# Nanobody substitutions against a Flavobacteriaceae toxin

The target is a toxin from Flavobacteriaceae.

Target sequence: MGNYKLSSRATVDISDIYMYGINKFGVKLSKSYVLELHQNLNLLIKHKELWRPAFYIKNGLFKYSYKSHIIFFVEDEHFVFISRILHKTMDFRSHL

Starting nanobody, numbered sequentially along the chain: QVQLQESGGGLVQAGGSLRLSCAASGSTISRNLVTWYRQAPGKQREWVATMLSGGTKYYASSVEGRFTLSRDNAKNTVYLQMNSLKPEDTAVYYCNLETVTREYWGQGTQVTVSS

Backbone model:
């Protein structure tokens, strides 16, 4: 089974997503969203056919879409490194 | 303690439909990741479709548009509706349930699509 690692910024991104969701939609919906987000991280490391290139931002960068967010990551020798998890309306170049 | 039981497989002519069921005990499907895989004789196990805990669904490109996931939380069961079946869909179909720490597999149900 493959592994993934979160960057320090991606860890903060998840926390921000959770806190924003609590304020906007309540604890139940925010918790469900973040749980599904983690399930997507496990899914993407198992099924490369879900990967989409984001080379227009940075060579070697991949993306994976989940609802309102895009997971940006690179493949290392033995794991997937999650760079950022950004809202789809953000300017990705300024954050990557 | 977690057990998965697939059912609904069988013999069907090309273009036909089948609905597979994966009934779980010992764990709640709506809090976990449920995946269907299939394996034809002499081939590697192939990902078919995944349902996330919140109901989000993903499909392999080979089945997208033809196969549909659904679930019944009261029966703790995930369904795979397979339409427009082709001979290349012939395989043993396995249900997989993934918790945070572990994976569980069913015994499989045979689907055979004749030309």
């Amino acid at each position: 089974m493959g592994n993934y690692k979160l960057s320090s910024r991606a860890t903060v991104d998840i926390s921000d997503i959770y806190m924003y969701g609590i304020n906007k939609f309540g604890v139940k919906l925010s918790k469900s969203y973040v749980l599904e987000l983690h399930q997507n991280l496990n899914l993407l490391i198992k099924h490369k056919e879900l990967w989409r290139p984001a080379f227009y931002i940075k060579n070697g960068l991949f993306k994976y879409s989940y609802k309102s967010h895009i997971i940006f990551f690179v493949e290392d020798e033995h794991f997937v490194f999650i760079s950022r998890i950004l809202h789809k309306t953000m300017d990705f170049r300024s954050h990557l | 303690q977690v057990q998965l039981q697939e059912s609904g497989g069988g013999l069907v002519q090309a273009g036909g439909s089948l609905r597979l069921s994966c009934a779980a005990s010992g764990s709640t499907i709506s809090r976990n990741l449920v995946t269907w895989y299939r394996q034809a004789p002499g081939k590697q196990r192939e990902w078919v479709a995944t349902m996330l805990s919140g109901g989000t669904k993903y499909y392999a490109s080979s089945v997208e548009g033809r196969f549909t996931l659904s679930r019944d939380n009261a029966k703790n069961t995930v369904y795979l509706q397979m339409n427009s079946l082709k001979p290349e869909d012939t395989a043993v179909y396995y249900c997989n349930l993934e918790t945070v720490t572990r994976e569980y597999w069913g015994q499989g149900t045979q689907v055979t699509v004749s030309s």

All structures and changes in binding described here come from computational predictions, and none has been measured.

## 1. S53H

Putting S53H into the nanobody's CDR2 is expected to give a weaker binder than the starting design, our first reference. Serine hydrogen-bonds to target Q39 through both its backbone and its side chain, whereas the histidine variant has no reliable placement on the toxin. An imidazole ring probably cannot reproduce the geometry of the small hydroxyl, and S53 stays.

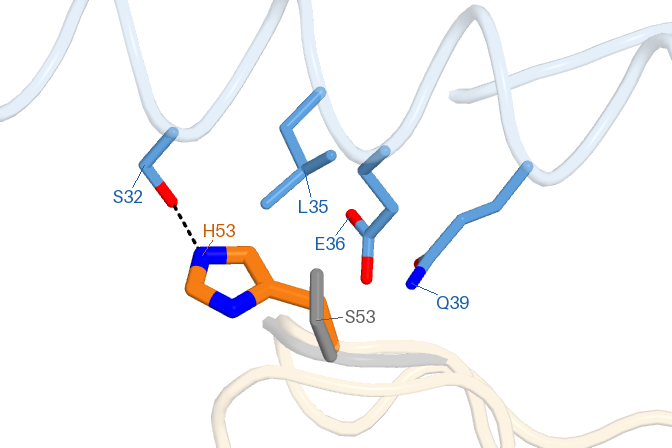
S53H near target S32, L35, E36 and Q39, with the old side chain in gray, the new one in orange and target residues in blue. The close-ups each come from a single predicted structure, whose polar contacts are dashed; the text follows the consensus of the predictions, so the two can differ.

## 2. L52F

The neighboring CDR2 substitution, L52F, is also predicted to weaken binding. Leucine rests against target E36, but with phenylalanine the docking becomes uncertain. A rigid aromatic ring may be too broad for this space, so leucine is kept.

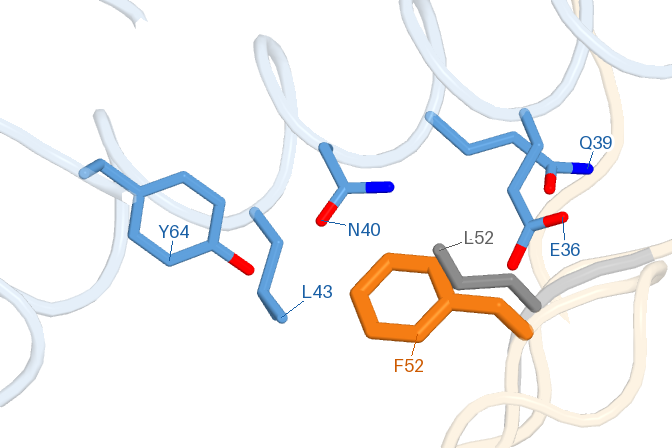
L52F beside target E36, Q39, N40, L43 and Y64.

## 3. L33R

With L33R in CDR1, the nanobody is expected to be a weaker binder. The original leucine lies against target Q39, and no convincing complex emerges for arginine. Its length and positive charge may be a poor match for a packing role. The reference is unchanged.

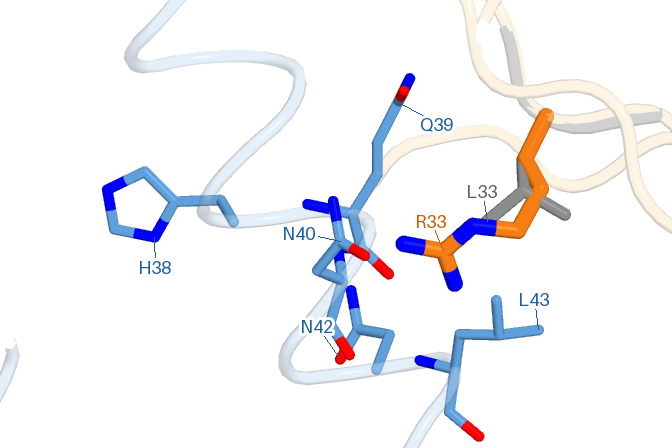
L33R overlaid on the reference pose, with target H38, Q39, N40, N42 and L43.

## 4. T50F

A weaker binder is the prediction for T50F, in CDR2. Threonine contacts L43 on a target helix. Phenylalanine would normally be a reasonable partner for leucine, yet this variant cannot be placed with confidence, perhaps because the ring needs more room than is available. T50 remains.

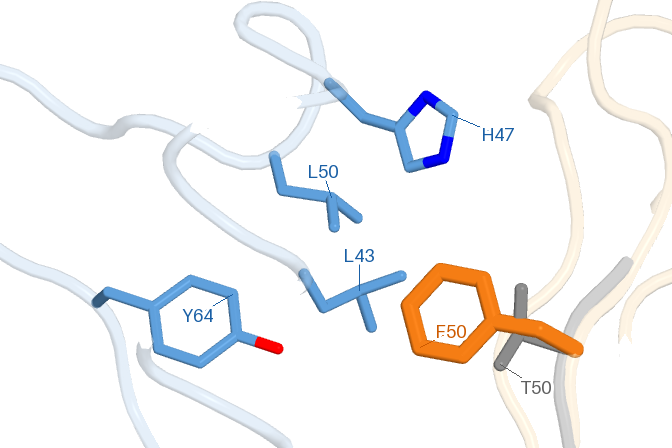
T50F superimposed on the reference pose, near target L43, H47, L50 and Y64.

## 5. E98W

In CDR3, E98W is expected to make a weaker binder. Glutamate forms a salt bridge with target K46, while the tryptophan variant lacks a dependable binding mode. Either the lost charge or the added bulk could be responsible, and the substitution is dropped.

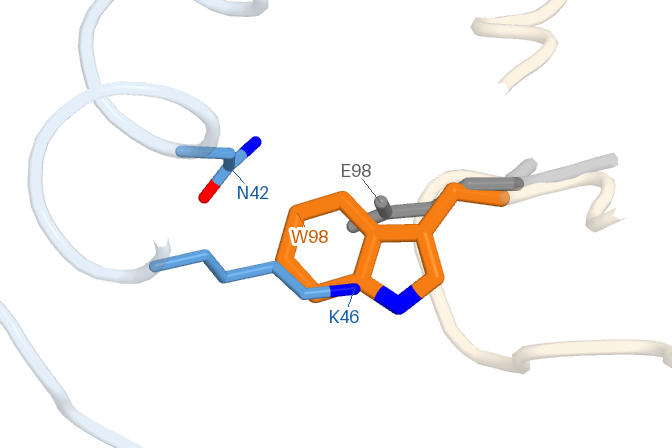
E98W with target N42 and K46.

## 6. L33M

The CDR1 variant L33M is expected to be a much stronger binder, and it becomes the reference. Where leucine touches only target Q39, methionine also reaches target L43. Its unbranched, flexible side chain plausibly settles more closely against the helix. Arginine is long and flexible too, so the contrast suggests that being nonpolar matters along with reach.

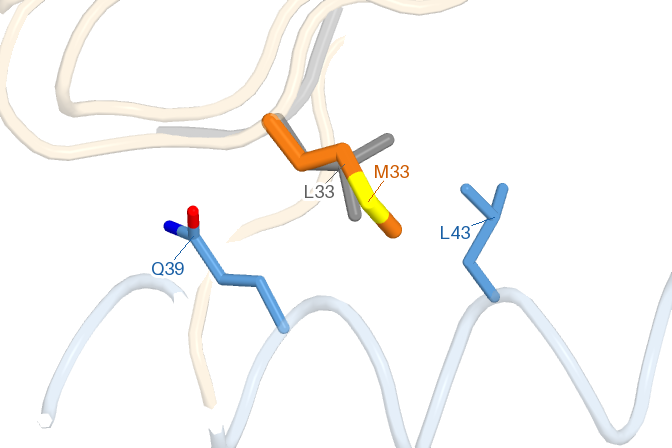
L33M next to target Q39 and L43.

## 7. E103M

Adding E103M to CDR3 of the new reference leaves predicted binding about the same. The salt bridge to target K46 gives way to a glancing contact. This ion pair may contribute little, possibly because binder E98 also pairs with that lysine. With nothing gained, E103 stays.

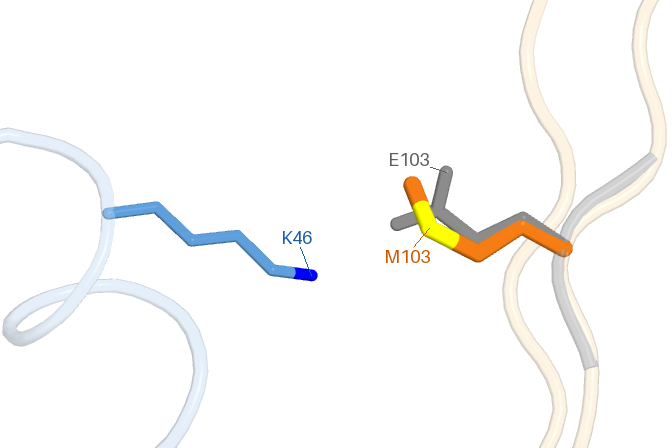
E103M and target K46.

## 8. L52F with M33 in place

L52F returns, now on the M33 background, and is expected to be a much weaker binder than the reference. Here leucine sits against both E36 and Q39 of the target, and phenylalanine again leaves the complex poorly defined. A loss on both backgrounds points to a local problem with the ring, and it is discarded again.

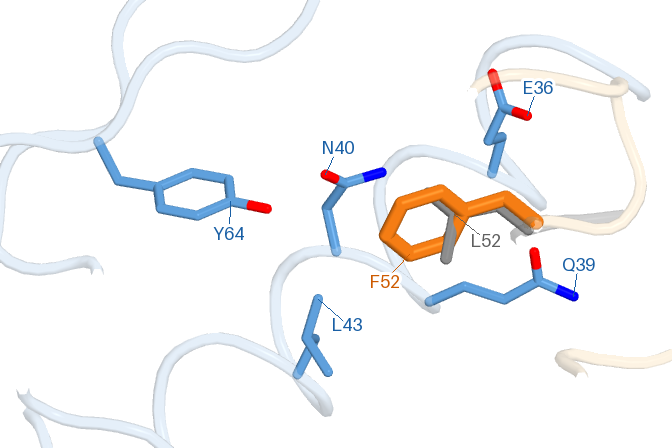
L52F among target E36, Q39, N40, L43 and Y64.

## 9. T56K

For T56K in CDR2, the prediction is a much weaker binder. Threonine hydrogen-bonds to target E36 through its backbone and hydroxyl. Lysine could in principle pair with that glutamate, but no trustworthy arrangement results. Short, well-placed hydrogen bonds appear to matter more than complementary charge, and T56 is retained.

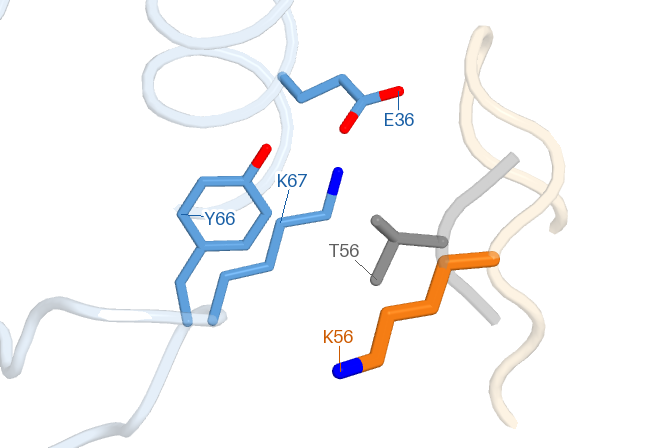
T56K near target E36, Y66 and K67.

## 10. Y58I

At the end of CDR2, Y58I is expected to produce a stronger binder. Tyrosine hydrogen-bonds to target N40 and leans on both N40 and L43, whereas isoleucine keeps only the L43 contact. Those losses do not explain the gain, though a compact aliphatic group may fit beside the leucine more comfortably. The reference now carries L33M and Y58I.

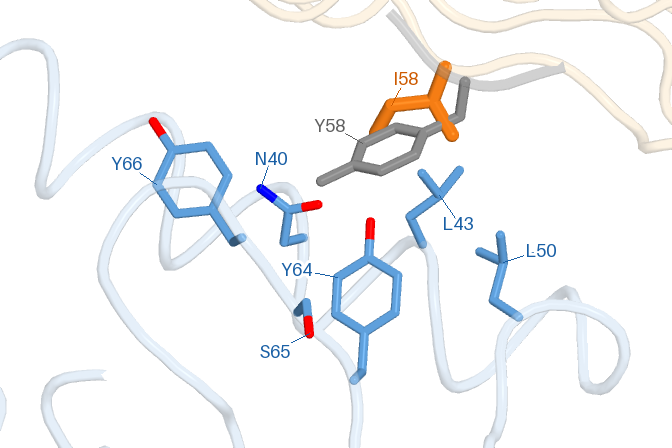
Y58I with target N40, L43, L50, Y64, S65 and Y66.

## 11. L52Q

The CDR2 variant L52Q is predicted to be a weaker binder than this reference. Glutamine preserves leucine's packing against target E36 and Q39, and adds hydrogen bonds to Q39, N40 and the E36 backbone. The contacts alone would suggest an improvement. One possible explanation is that these bonds fail to repay the cost of stripping water from the amide. Leucine stays.

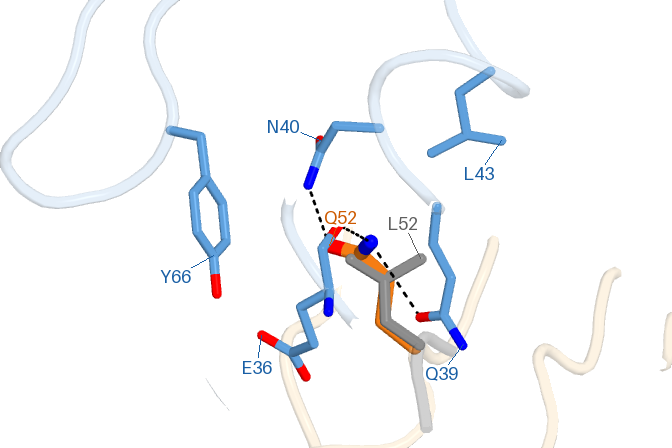
L52Q beside target E36, Q39, N40, L43 and Y66.

## 12. L52K

Introducing a charge at the same position, L52K, is expected to give a far weaker binder. Leucine's fit against target E36 and Q39 is replaced by an uncertain docking. Even with a glutamate nearby, this site seems to favor nonpolar packing, and lysine is not adopted.

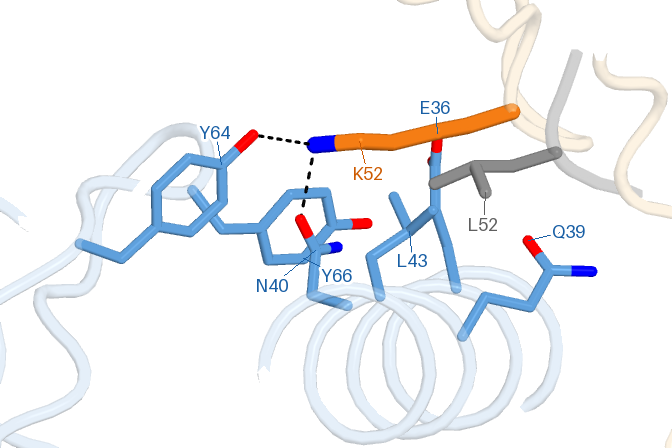
L52K among target E36, Q39, N40, L43, Y64 and Y66.

## 13. S53M

S53M, in CDR2, brings a large predicted drop in binding. Serine's hydrogen bonds to target Q39 disappear, and methionine instead contacts target L35 and H38, with the nanobody sitting differently on the toxin. Together with S53H, this suggests that serine helps set the binding orientation. It is kept.

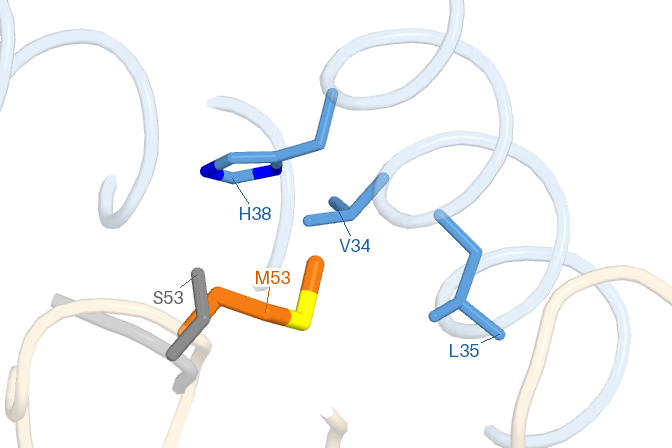
S53M with the old binder overlaid on the new pose, near target V34, L35 and H38.

## 14. I58V

Trimming the CDR2 isoleucine with I58V is expected to make neither a stronger nor a weaker binder. Valine maintains the contact with target L43 and also touches target L50. Either branched aliphatic residue seems adequate here, and the reference keeps I58.

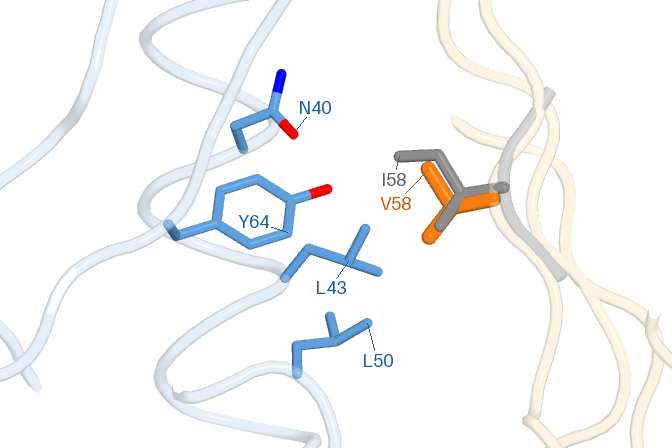
I58V near target N40, L43, L50 and Y64.

## 15. T56S

The CDR2 substitution T56S is predicted to yield a weaker binder. Serine makes the same backbone and side-chain hydrogen bonds to target E36, so the contacts leave the loss unexplained. Threonine's extra methyl group may help hold the hydroxyl or the loop in position. T56 is carried forward.

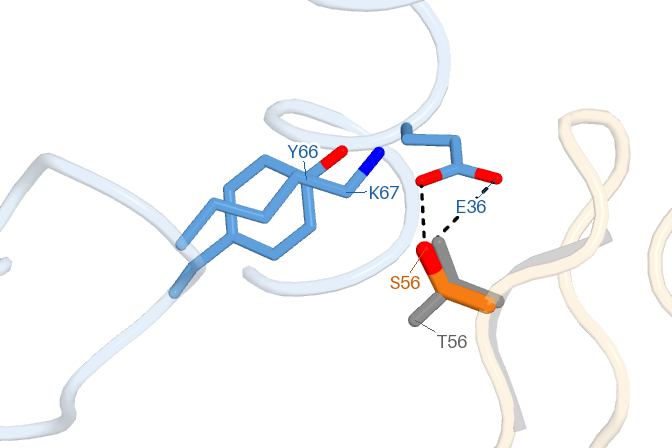
T56S beside target E36, Y66 and K67.

## 16. G55E

With G55E in the CDR2 loop, a much weaker binder is expected. Glycine's backbone hydrogen-bonds to target E36, and the variant has no well-supported placement. The new carboxylate may repel E36, or a side chain may distort the turn. This variant cannot separate those effects, and glycine stays.

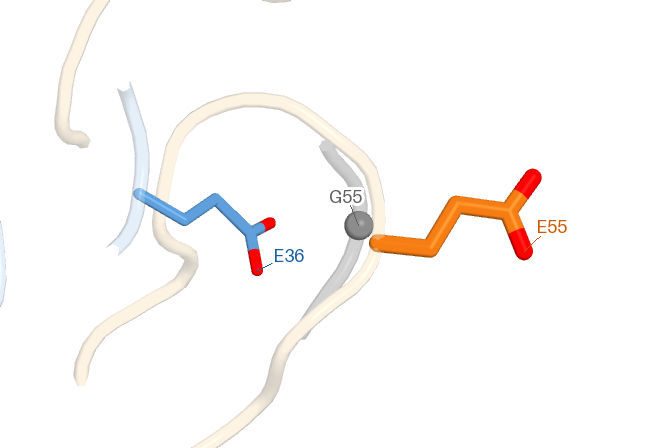
G55E laid over the reference pose, with target E36.

## 17. G54V

At the adjacent glycine, G54V is likewise expected to be a much weaker binder. G54 also uses its backbone to bond with target E36, and with valine no credible complex is found. A β-branched residue tolerates far fewer backbone angles than glycine, so it may disrupt the loop or simply crowd the target. The reference stands.

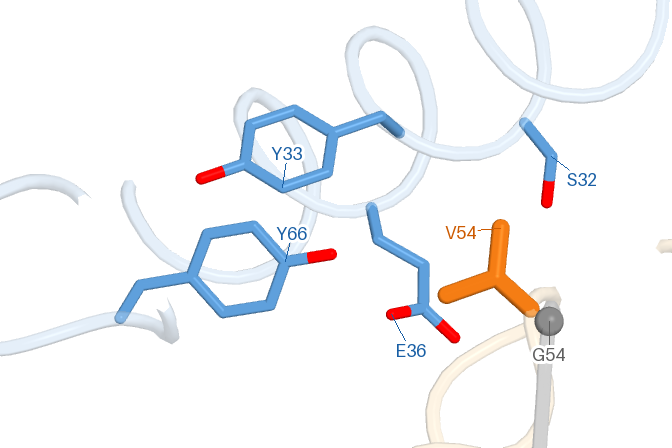
G54V overlaid on the reference pose, near target S32, Y33, E36 and Y66.

## 18. E103F

The CDR3 variant E103F is predicted to bind about as well as the reference. Phenylalanine only grazes target K46, where glutamate forms a salt bridge. As with methionine, the position appears to tolerate losing its charge without benefiting from a hydrophobic group. E103 is left in place.

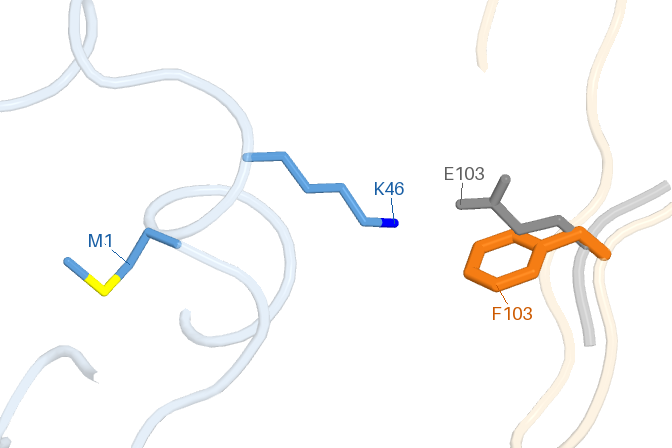
E103F with target M1 and K46.

## 19. L52Y

Placing tyrosine in CDR2 through L52Y is expected to make a far weaker binder, so it is not kept. Leucine nestles against target E36 and Q39, while the tyrosine variant cannot be docked reliably. This agrees with the phenylalanine results: an aromatic ring seems to fit poorly, with or without a hydroxyl.

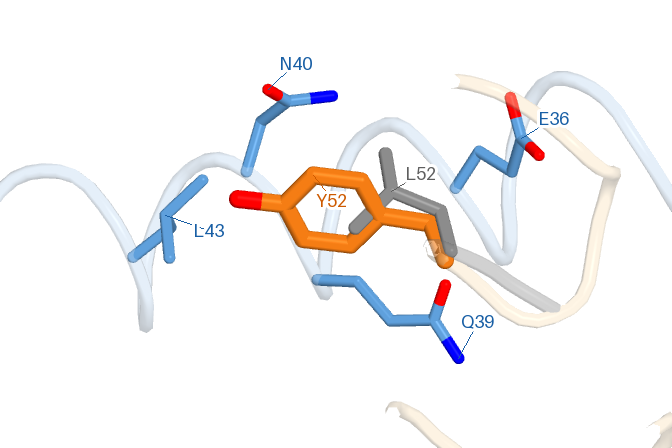
L52Y superimposed on the reference pose, beside target E36, Q39, N40 and L43.

## The resulting design

The best design carries L33M and Y58I and is expected to be a much stronger binder than the starting nanobody. Confidence in its predicted interface is moderate.

Final sequence: QVQLQESGGGLVQAGGSLRLSCAASGSTISRNMVTWYRQAPGKQREWVATMLSGGTKIYASSVEGRFTLSRDNAKNTVYLQMNSLKPEDTAVYYCNLETVTREYWGQGTQVTVSS

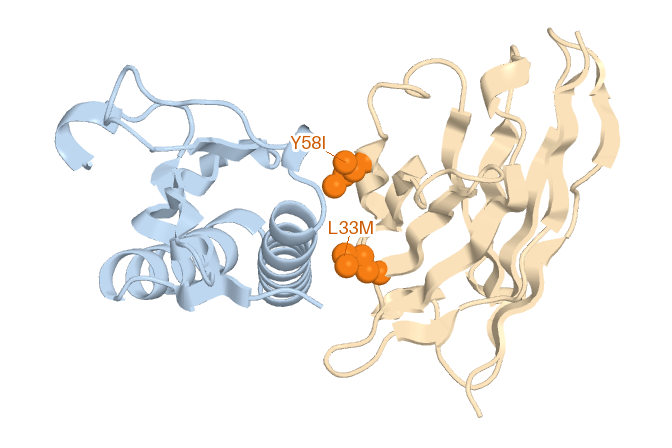
The whole final complex, with the target in pale blue, the binder in pale orange and the side chains changed by L33M and Y58I as orange spheres.

## What this target wants from a binder

The predictions favor a compact CDR2 loop that hydrogen-bonds to the target's helix. Binder S53 engages target Q39, while the backbones of binder G54, G55 and T56, plus the T56 hydroxyl, engage target E36. Every substitution tried in this stretch lowers predicted binding, even threonine to serine.

Around that loop, they favor modestly sized nonpolar side chains: methionine at binder position 33, leucine at 52, and isoleucine or valine at 58. L52 lies against target E36 and Q39, and I58 joins the small T50 against target L43. M33 reaches L43 when first introduced but contacts only Q39 in the final model, so that extra contact is an uncertain explanation for its benefit.

Opposite target K46, binder E98 is preferred over tryptophan, whereas E103 appears replaceable. In the final model, framework Y37 and W47 contact target H47, W47 also meets target E49 and L50, and the binder's S61 backbone bonds to E49. These framework positions are untested.

The predictions argue against aromatic rings at binder positions 50 and 52, positive charge at 33, 52 and 56, and larger residues at 53 through 55. They also caution against judging a substitution by its hydrogen bonds alone: L52Q adds them and is expected to be a weaker binder, while Y58I gives up the bond to target N40 and is expected to be a stronger one.